Side-chain changes in a nanobody against a Bradyrhizobium DUF1330 protein

The starting design is a 118-residue nanobody (VHH) modelled against a DUF1330 domain-containing protein from Bradyrhizobium jicamae. It sits on a target helix and the strand that follows, using its CDR loops and part of its framework. All structures and binding effects described here come from computation rather than measurement.

Target sequence: MPKGYFLSEVDVANTEAYEAYRTRVLPTVEKFGGRFLVRGGQPQAIEGGGFANRVIVIEFDSPEQVMAWYNCSEYQAIVPIRHANAITRAACLIGA

Starting nanobody: QVQLQESGGGLVQPGGSLRLSCAASGSTSNINGMGWYRQVPGKERELVATILRDGRTKFADSARGRFTISRGNAKNTVYLQMNNLKPEDTAVYYCWSFSLSGGGEITWGQGTQVTVSS

This is the structural model for those sequences.
Amino acid sequence: MPKGYFLSEVDVANTEAYEAYRTRVLPTVEKFGGRFLVRGGQPQAIEGGGFANRVIVIEFDSPEQVMAWYNCSEYQAIVPIRHANAITRAACLIGA
Amino acid sequence: QVQLQESGGGLVQPGGSLRLSCAASGSTSNINGMGWYRQVPGKERELVATILRDGRTKFADSARGRFTISRGNAKNTVYLQMNNLKPEDTAVYYCWSFSLSGGGEITWGQGTQVTVSS
């Protein structure tokens, strides 16, 4: 059964304000059995360019579990904090 | 504590336009971002547009090219200009804000109905 991954590129607009999201998101991830594999990552471009200043990778037991977490009421209650303080794009990935 | 007041919703024909307003009052000095979500009954609330304190904006794919978001002079009012409206834009539109007060607070408005009907 392949793992699921939440991949997010985050361009933080206000570090202090974004911290309110960072401290609140961790319990929601843990409740769904997720773990951070990359939390920021300090991306250094090799080719292509245009990378955000933070990359997040969270591993879950399945792609379905990624979506269950993302759509859960606890996470959805805090996602506006991320939307107010960062420009993001995110995807659910199927592991190998 | 921040309070949000939406206005500007209503009934419009396909292809029409509406302008939604959201005015914030109360402890507004630490508002860091504002924006709009929408919700169709029976579905989850989804982002429509956001405007950050530094002026950058983001839109849902369904809104790109048709909607714009802007701030009023006092920075405590946000406008959503909605052009070329389609039936699938029918929803309750909620203003929201994020304030740094008290370690970070989200405030939601009461919602304003937008109905696009032939």
């Amino acid at each position: 059964m392949p793992k699921g991954y939440f991949l997010s590129e985050v361009d933080v607009a206000n570090t202090e304000a974004y911290e309110a999201y960072r401290t609140r998101v961790l319990p929601t991830v843990e409740k769904f059995g997720g773990r951070f594999l990359v939390r920021g990552g300090q991306p250094q471009a090799i080719e292509g360019g245009g990378f955000a200043n933070r990359v997040i990778v969270i591993e879950f037991d399945s792609p379905e579990q990624v979506m269950a977490w993302y759509n859960c009421s606890e996470y959805q209650a805090i996602v506006p904090i991320r939307h107010a303080n960062a420009i993001t794009r995110a995807a659910c990935l199927i592991g190998a | 504590q921040v309070q949000l007041q939406e206005s500007g919703g209503g009934l419009v024909q396909p292809g029409g336009s509406l302008r939604l307003s959201c005015a914030a009052s109360g402890s507004t000095s630490n508002i860091n971002g504002m924006g709009w979500y929408r919700q169709v009954p029976g579905k989850e609330r989804e982002l429509v547009a956001t405007i950050l304190r530094d002026g950058r904006t983001k839109f849902a794919d369904s809104a790109r090219g048709r909607f714009t978001i802007s701030r009023g002079n006092a920075k405590n009012t946000v406008y959503l200009q909605m052009n070329n409206l389609k039936p699938e834009d029918t929803a309750v539109y909620y203003c929201w804000s994020f304030s740094l007060s008290g370690g970070g607070e989200i405030t939601w408005g009461q919602g304003t109905q937008v109905t696009v009907s032939s």

Residues are numbered sequentially along each chain, not by an antibody scheme. The nanobody's Y37, L47, W96, F98, I106 and W108 cover the target's helical P80, I81, H83 and A84, with F98 also reaching A17, A20 and N85. Its Y37 and T50 hydrogen-bond to target H83, and N32 to target N85. From CDR2, L52 lies along target residues 84 to 87, R56 forms a salt bridge with target D11, and K58 bonds to the backbone of target T88. In CDR3, L100 touches target A17, and the backbones of G103 and G104 bond to target R24. Each round changes one nanobody residue in the baseline, the best design so far.

Round 1 makes D54R in CDR2, and the predicted effect is negative. The aspartate only grazes target A13, and the arginine variant yields no reliable pose. The change reverses a charge and adds length, but the contacts do not show which matters.

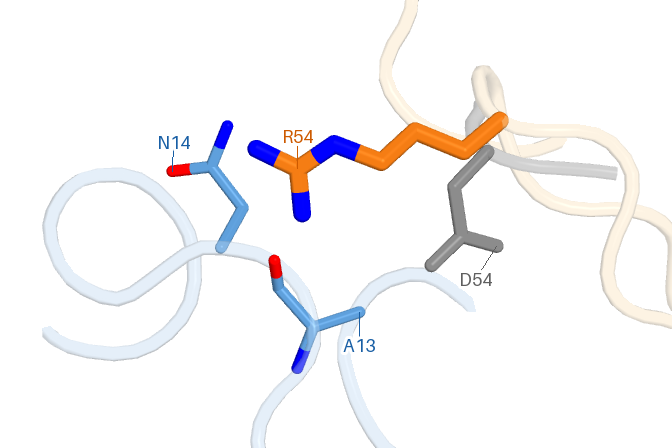
D54R laid onto the earlier pose near target A13 and N14, with the old side chain gray, the new one orange and target residues blue. Each close-up shows one of several predicted models, with close polar atoms joined by dashes; some don't hold up in repeat predictions, and the text doesn't count them.

Round 2 makes K58Q in CDR2, and the modelled interface improves. Glutamine keeps lysine's hydrogen bond to the backbone of target T88 and adds packing against I87 and T88, although nanobody F98 loses touch with target A17. A neutral amide, able to donate and accept hydrogen bonds, plausibly suits this exposed strand. K58Q enters the baseline.

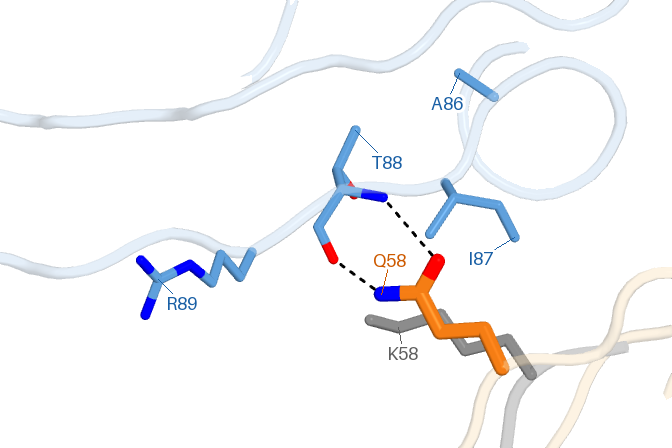
K58Q beside target A86, I87, T88 and R89.

Round 3 tests G103S in CDR3, with essentially no predicted effect. In the current baseline the glycine only brushes target R24, whereas serine makes a backbone hydrogen bond to it. That bond brings no evident benefit, and glycine stays.

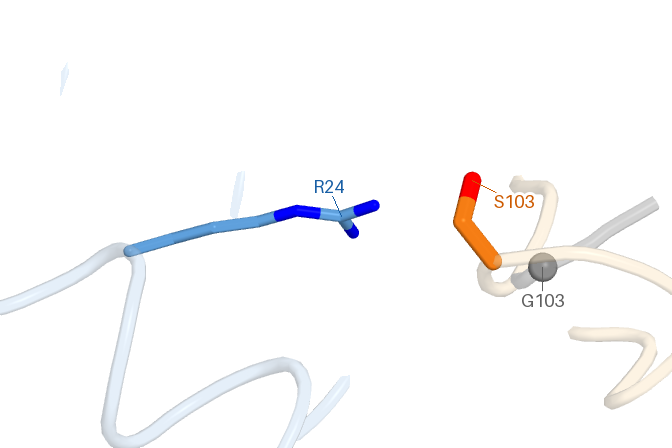
G103S beside target R24.

In round 4, L100I in CDR3 leaves the modelled interface about as good as before. Both isomers rest against target A17, so this small hydrophobic contact seems indifferent to where the side chain branches. Leucine is retained.

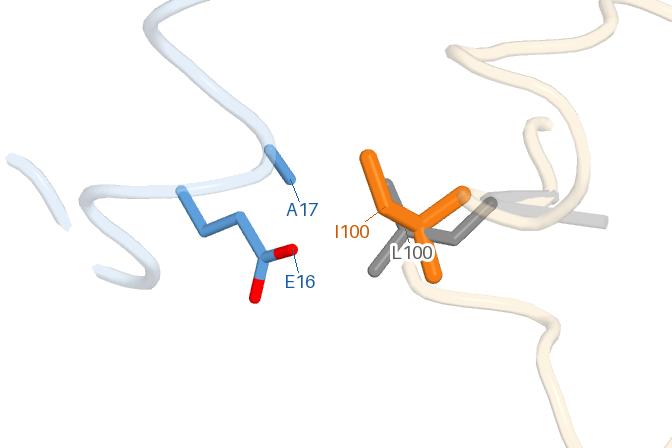
L100I with target E16 and A17.

Round 5 makes F98K in CDR3, which the calculation strongly disfavors. Phenylalanine lies against target I81, A84 and N85, while with lysine the complex cannot be placed with confidence. A flexible, charged chain is probably a poor substitute for a ring on this largely nonpolar patch.

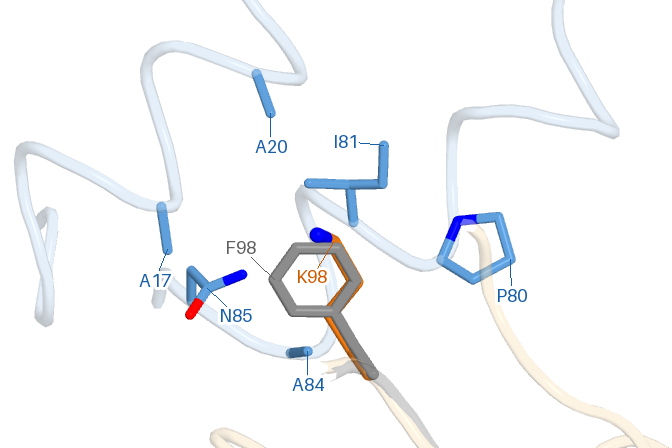
F98K overlaid on the earlier pose among target A17, A20, P80, I81, A84 and N85.

Round 6 tries Q58H, and the modelled interface deteriorates sharply. Glutamine packs against target I87 and T88 and bonds to the T88 backbone. Histidine hardly reaches either residue and loses the bond, a loss that renewed contact between nanobody F98 and target A17 does not offset. The rigid ring may be unable to place its polar atoms where the amide does.

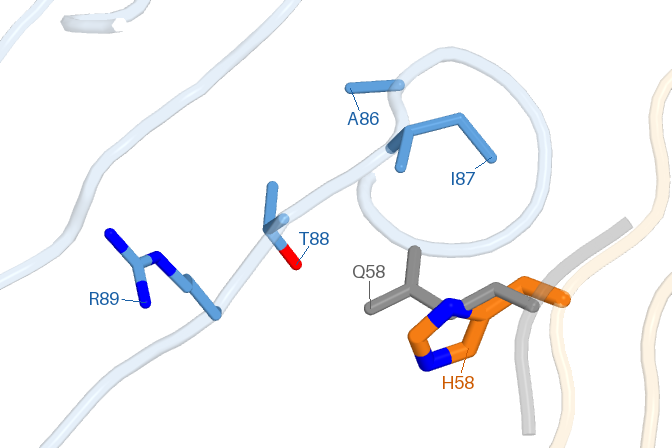
Q58H next to target A86, I87, T88 and R89.

Round 7 brings L52I in CDR2, and the predicted effect is positive. Leucine touches target A84, N85, A86 and I87, but isoleucine touches only A84 and I87. Elsewhere, nanobody F98 regains target A17, and T50 loses its bond to the target H83 backbone. Branching nearer the backbone may give a better fit, though the contacts alone do not explain the gain. L52I is carried forward.

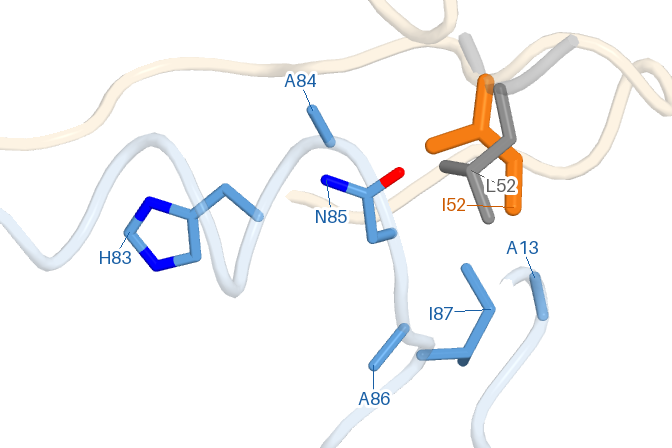
L52I with target A13 and the stretch from H83 to I87.

In round 8, R56K in CDR2 is heavily disfavored by the calculation. Both side chains lean on target I87, but only arginine forms the salt bridge with D11. Positive charge alone is apparently insufficient, and arginine's reach and flat guanidinium group may be what count.

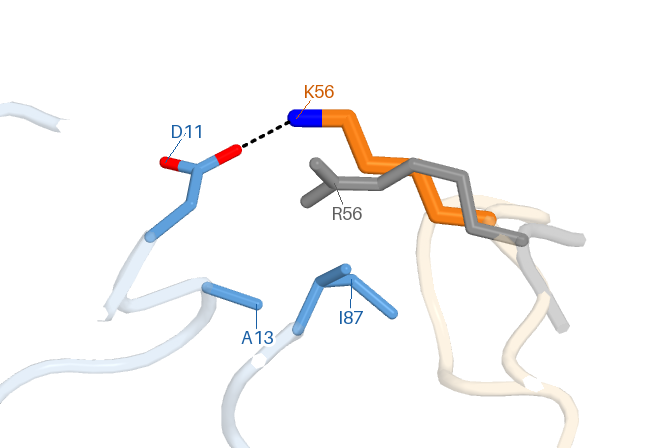
R56K near target D11, A13 and I87.

Round 9 tests R56H, with a large negative predicted effect. Histidine also preserves the contact with target I87 and gives up the bridge to D11. It is shorter than arginine and usually neutral, which fits the idea that this position needs both reach and charge.

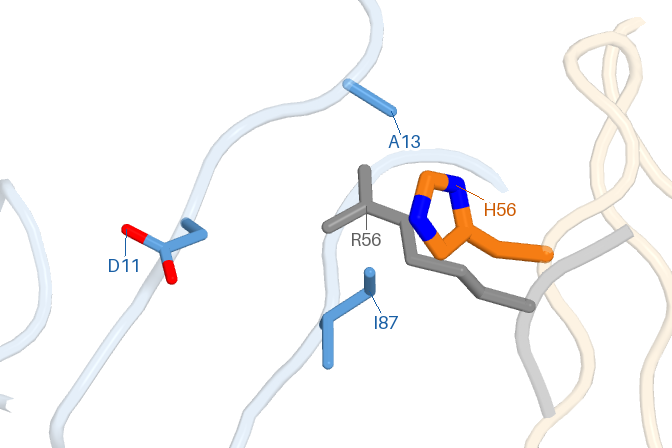
R56H near target D11, A13 and I87.

Round 10 makes F98L, and the modelled interface becomes much worse. Phenylalanine spans target A17, I81, A84 and N85, whereas leucine keeps only A84. Nanobody I106 also loses target I81. Taken with the lysine result, this suggests that the patch needs a broad ring as well as hydrophobic character.

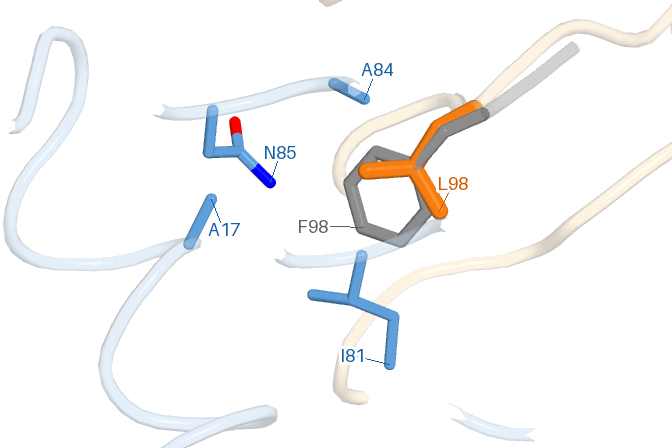
F98L facing target A17, I81, A84 and N85.

In round 11, the calculation strongly disfavors T50L in CDR2. Threonine and leucine both pack against target H83, so the contacts leave the drop unexplained. The extra bulk or the missing hydroxyl could be responsible. Threonine stays.

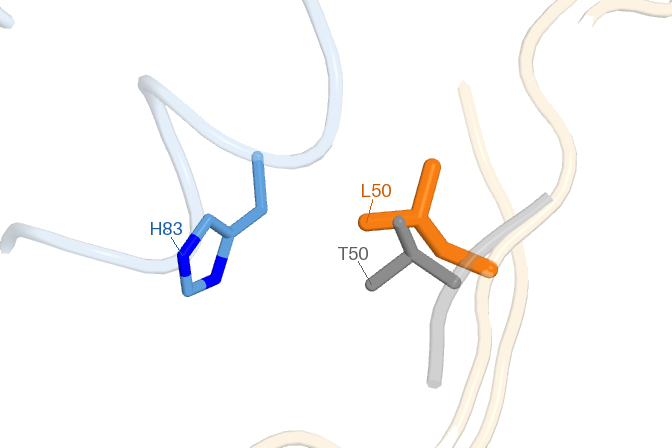
T50L against target H83.

Round 12 makes Q58K, restoring the starting residue, and the predicted effect is strongly negative. By now glutamine bonds to the backbone of target H83, A86 and T88 and packs against I87. Lysine retains only the T88 bond and brings its charge close to the like-charged target R82. Nanobody Y37 also loses its packing on target H83, while G104 gains a backbone bond to target R24. Lost strand contacts and charge repulsion probably both contribute.

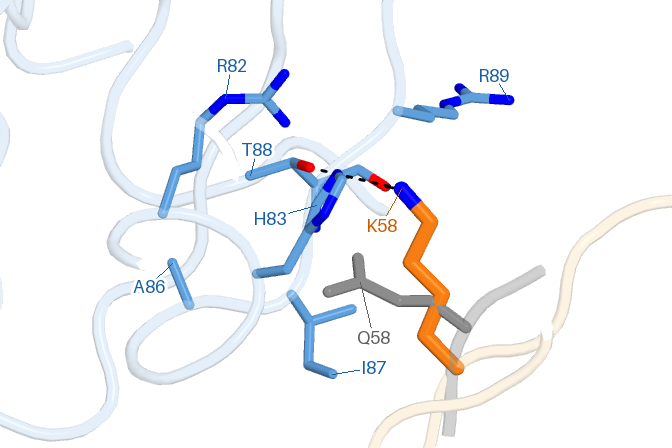
Q58K with target R82, H83 and A86 to R89.

Round 13 tries G33T in CDR1, and the predicted effect is neutral. Glycine scarcely meets target A84, whereas threonine packs against it and bonds to its backbone, as nanobody N32 now does too. However, the nanobody's I52, L100 and I106 lose their contacts with target A84, A17 and I81, respectively. Gains and losses appear to cancel, and glycine remains.

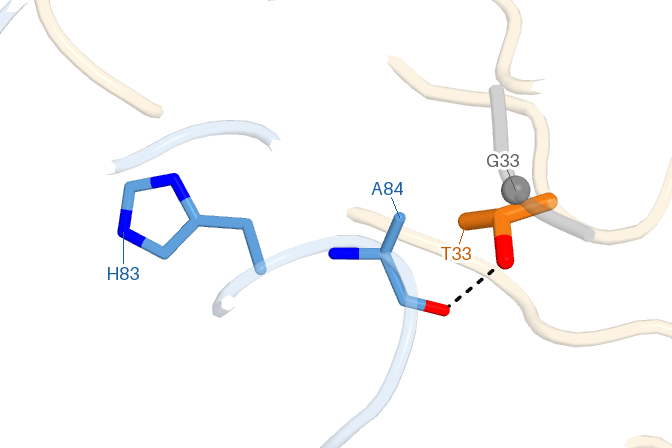
G33T beside target H83 and A84.

Round 14 makes F98Y, which is favored by the calculation. Tyrosine keeps the ring against target I81, A84 and N85, while both this position and nanobody L100 lose contact with target A17. The result supports the need for an aromatic side chain, but the hydroxyl has no apparent target partner, so its advantage is unclear. F98Y joins the baseline.

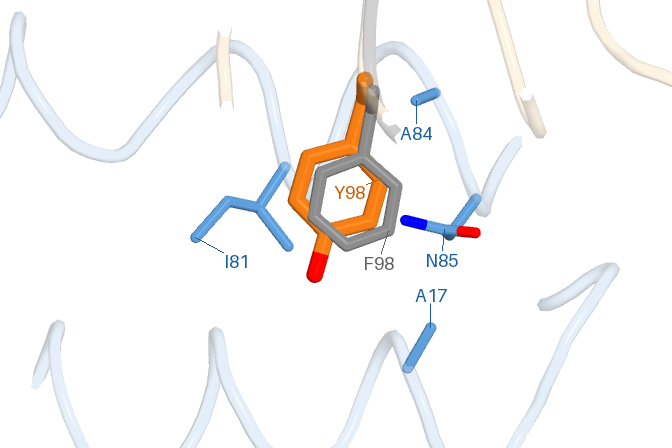
F98Y facing target A17, I81, A84 and N85.

With W96A in CDR3, round 15 improves the modelled interface. Tryptophan presses against target P80, H83 and A84, and alanine makes no lasting target contact. In exchange, nanobody Q58 gains packing on target H83 and framework E44 reaches target S73. Removing the large indole may let the rest of the nanobody settle more comfortably against the helix. W96A is kept.

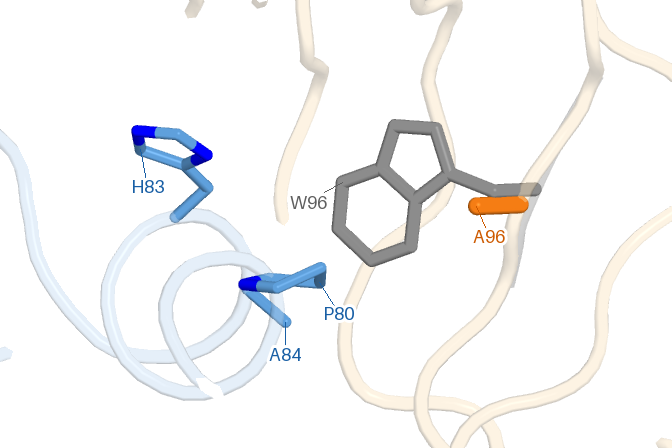
W96A opposite target P80, H83 and A84.

Round 16 tests G33K, and the calculation goes strongly against it. Glycine sits just within reach of target A84, and the lysine variant gives no dependable pose. Since threonine was tolerated earlier, there may be room here for a small side chain but not a long, charged one.

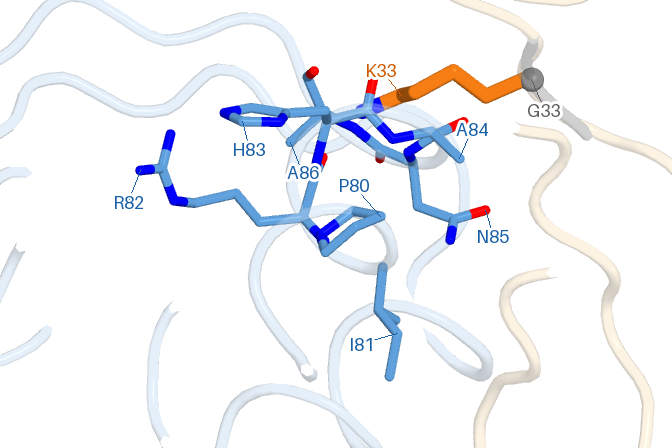
G33K laid onto the earlier pose beside target P80 to A86.

In round 17, I106V in CDR3 makes little predicted difference. Isoleucine covers target P80 and I81, and the shorter valine only P80. New packing of nanobody N32 on target N85, and of L100 on target E16 and A17, may compensate. The baseline keeps isoleucine.

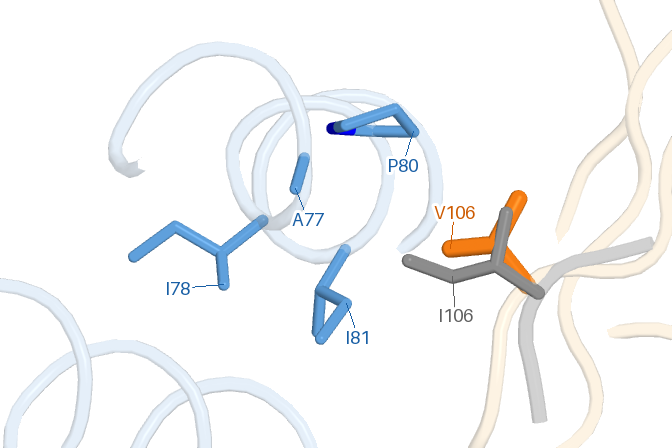
I106V near target A77, I78, P80 and I81.

Round 18 makes R56Y, and the modelled interface deteriorates greatly. Arginine in this baseline packs against target I87 without the D11 salt bridge, yet replacing it with tyrosine leaves no trustworthy pose. That bridge therefore cannot be the whole explanation for the preference for arginine, whose shape may also matter.

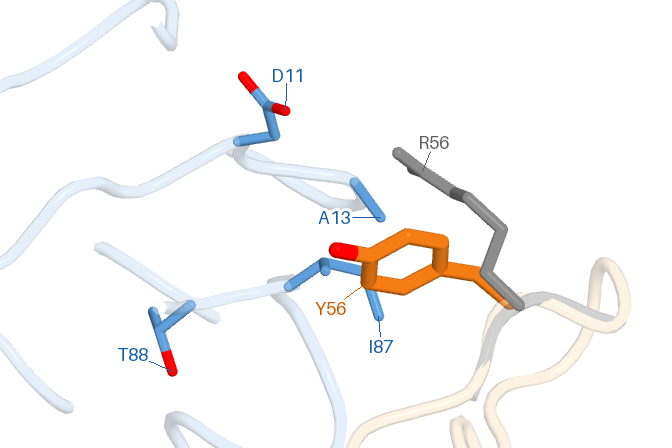
R56Y overlaid on the earlier pose near target D11, A13, I87 and T88.

The best design overall carries L52I, W96A, F98Y and K58Q. Its predicted interface is confidently placed and far better than that of the starting design.

Final nanobody: QVQLQESGGGLVQPGGSLRLSCAASGSTSNINGMGWYRQVPGKERELVATIIRDGRTQFADSARGRFTISRGNAKNTVYLQMNNLKPEDTAVYYCASYSLSGGGEITWGQGTQVTVSS

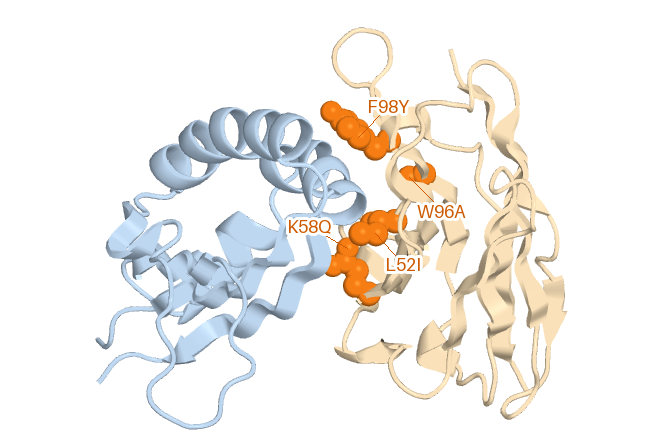
The final complex, with the target pale blue, the nanobody pale orange and the side chains that differ from the start as orange spheres.

The predictions favor a binder that covers the target helix from P80 to N85 and continues onto the strand at A86 to T88. On the helix, they favor an aromatic ring at nanobody position 98, preferably tyrosine, over target I81, A84 and N85, and alanine rather than tryptophan at 96. The nanobody's Y37, I106 and W108 cover target P80, while Y37, L47 and T50 surround target H83 and N32 bonds to target N85. Of these supporting residues, only T50 and I106 were varied.

On the strand side, the calculation favors neutral glutamine at nanobody position 58, which bonds to the backbone of target H83, A86 and T88 and also to the T88 side chain. It prefers isoleucine at 52, between target A84 and I87, and arginine at 56, against target I87. Nanobody positions 100, 103 and 106 tolerate the conservative changes tried, and 33 accepts threonine. The predictions argue against lysine at 33, leucine at 50, arginine at 54, lysine or histidine at 58, lysine or leucine at 98, and every replacement tested for R56. Across this site, they favor side chains that fit, even when that means fewer direct contacts.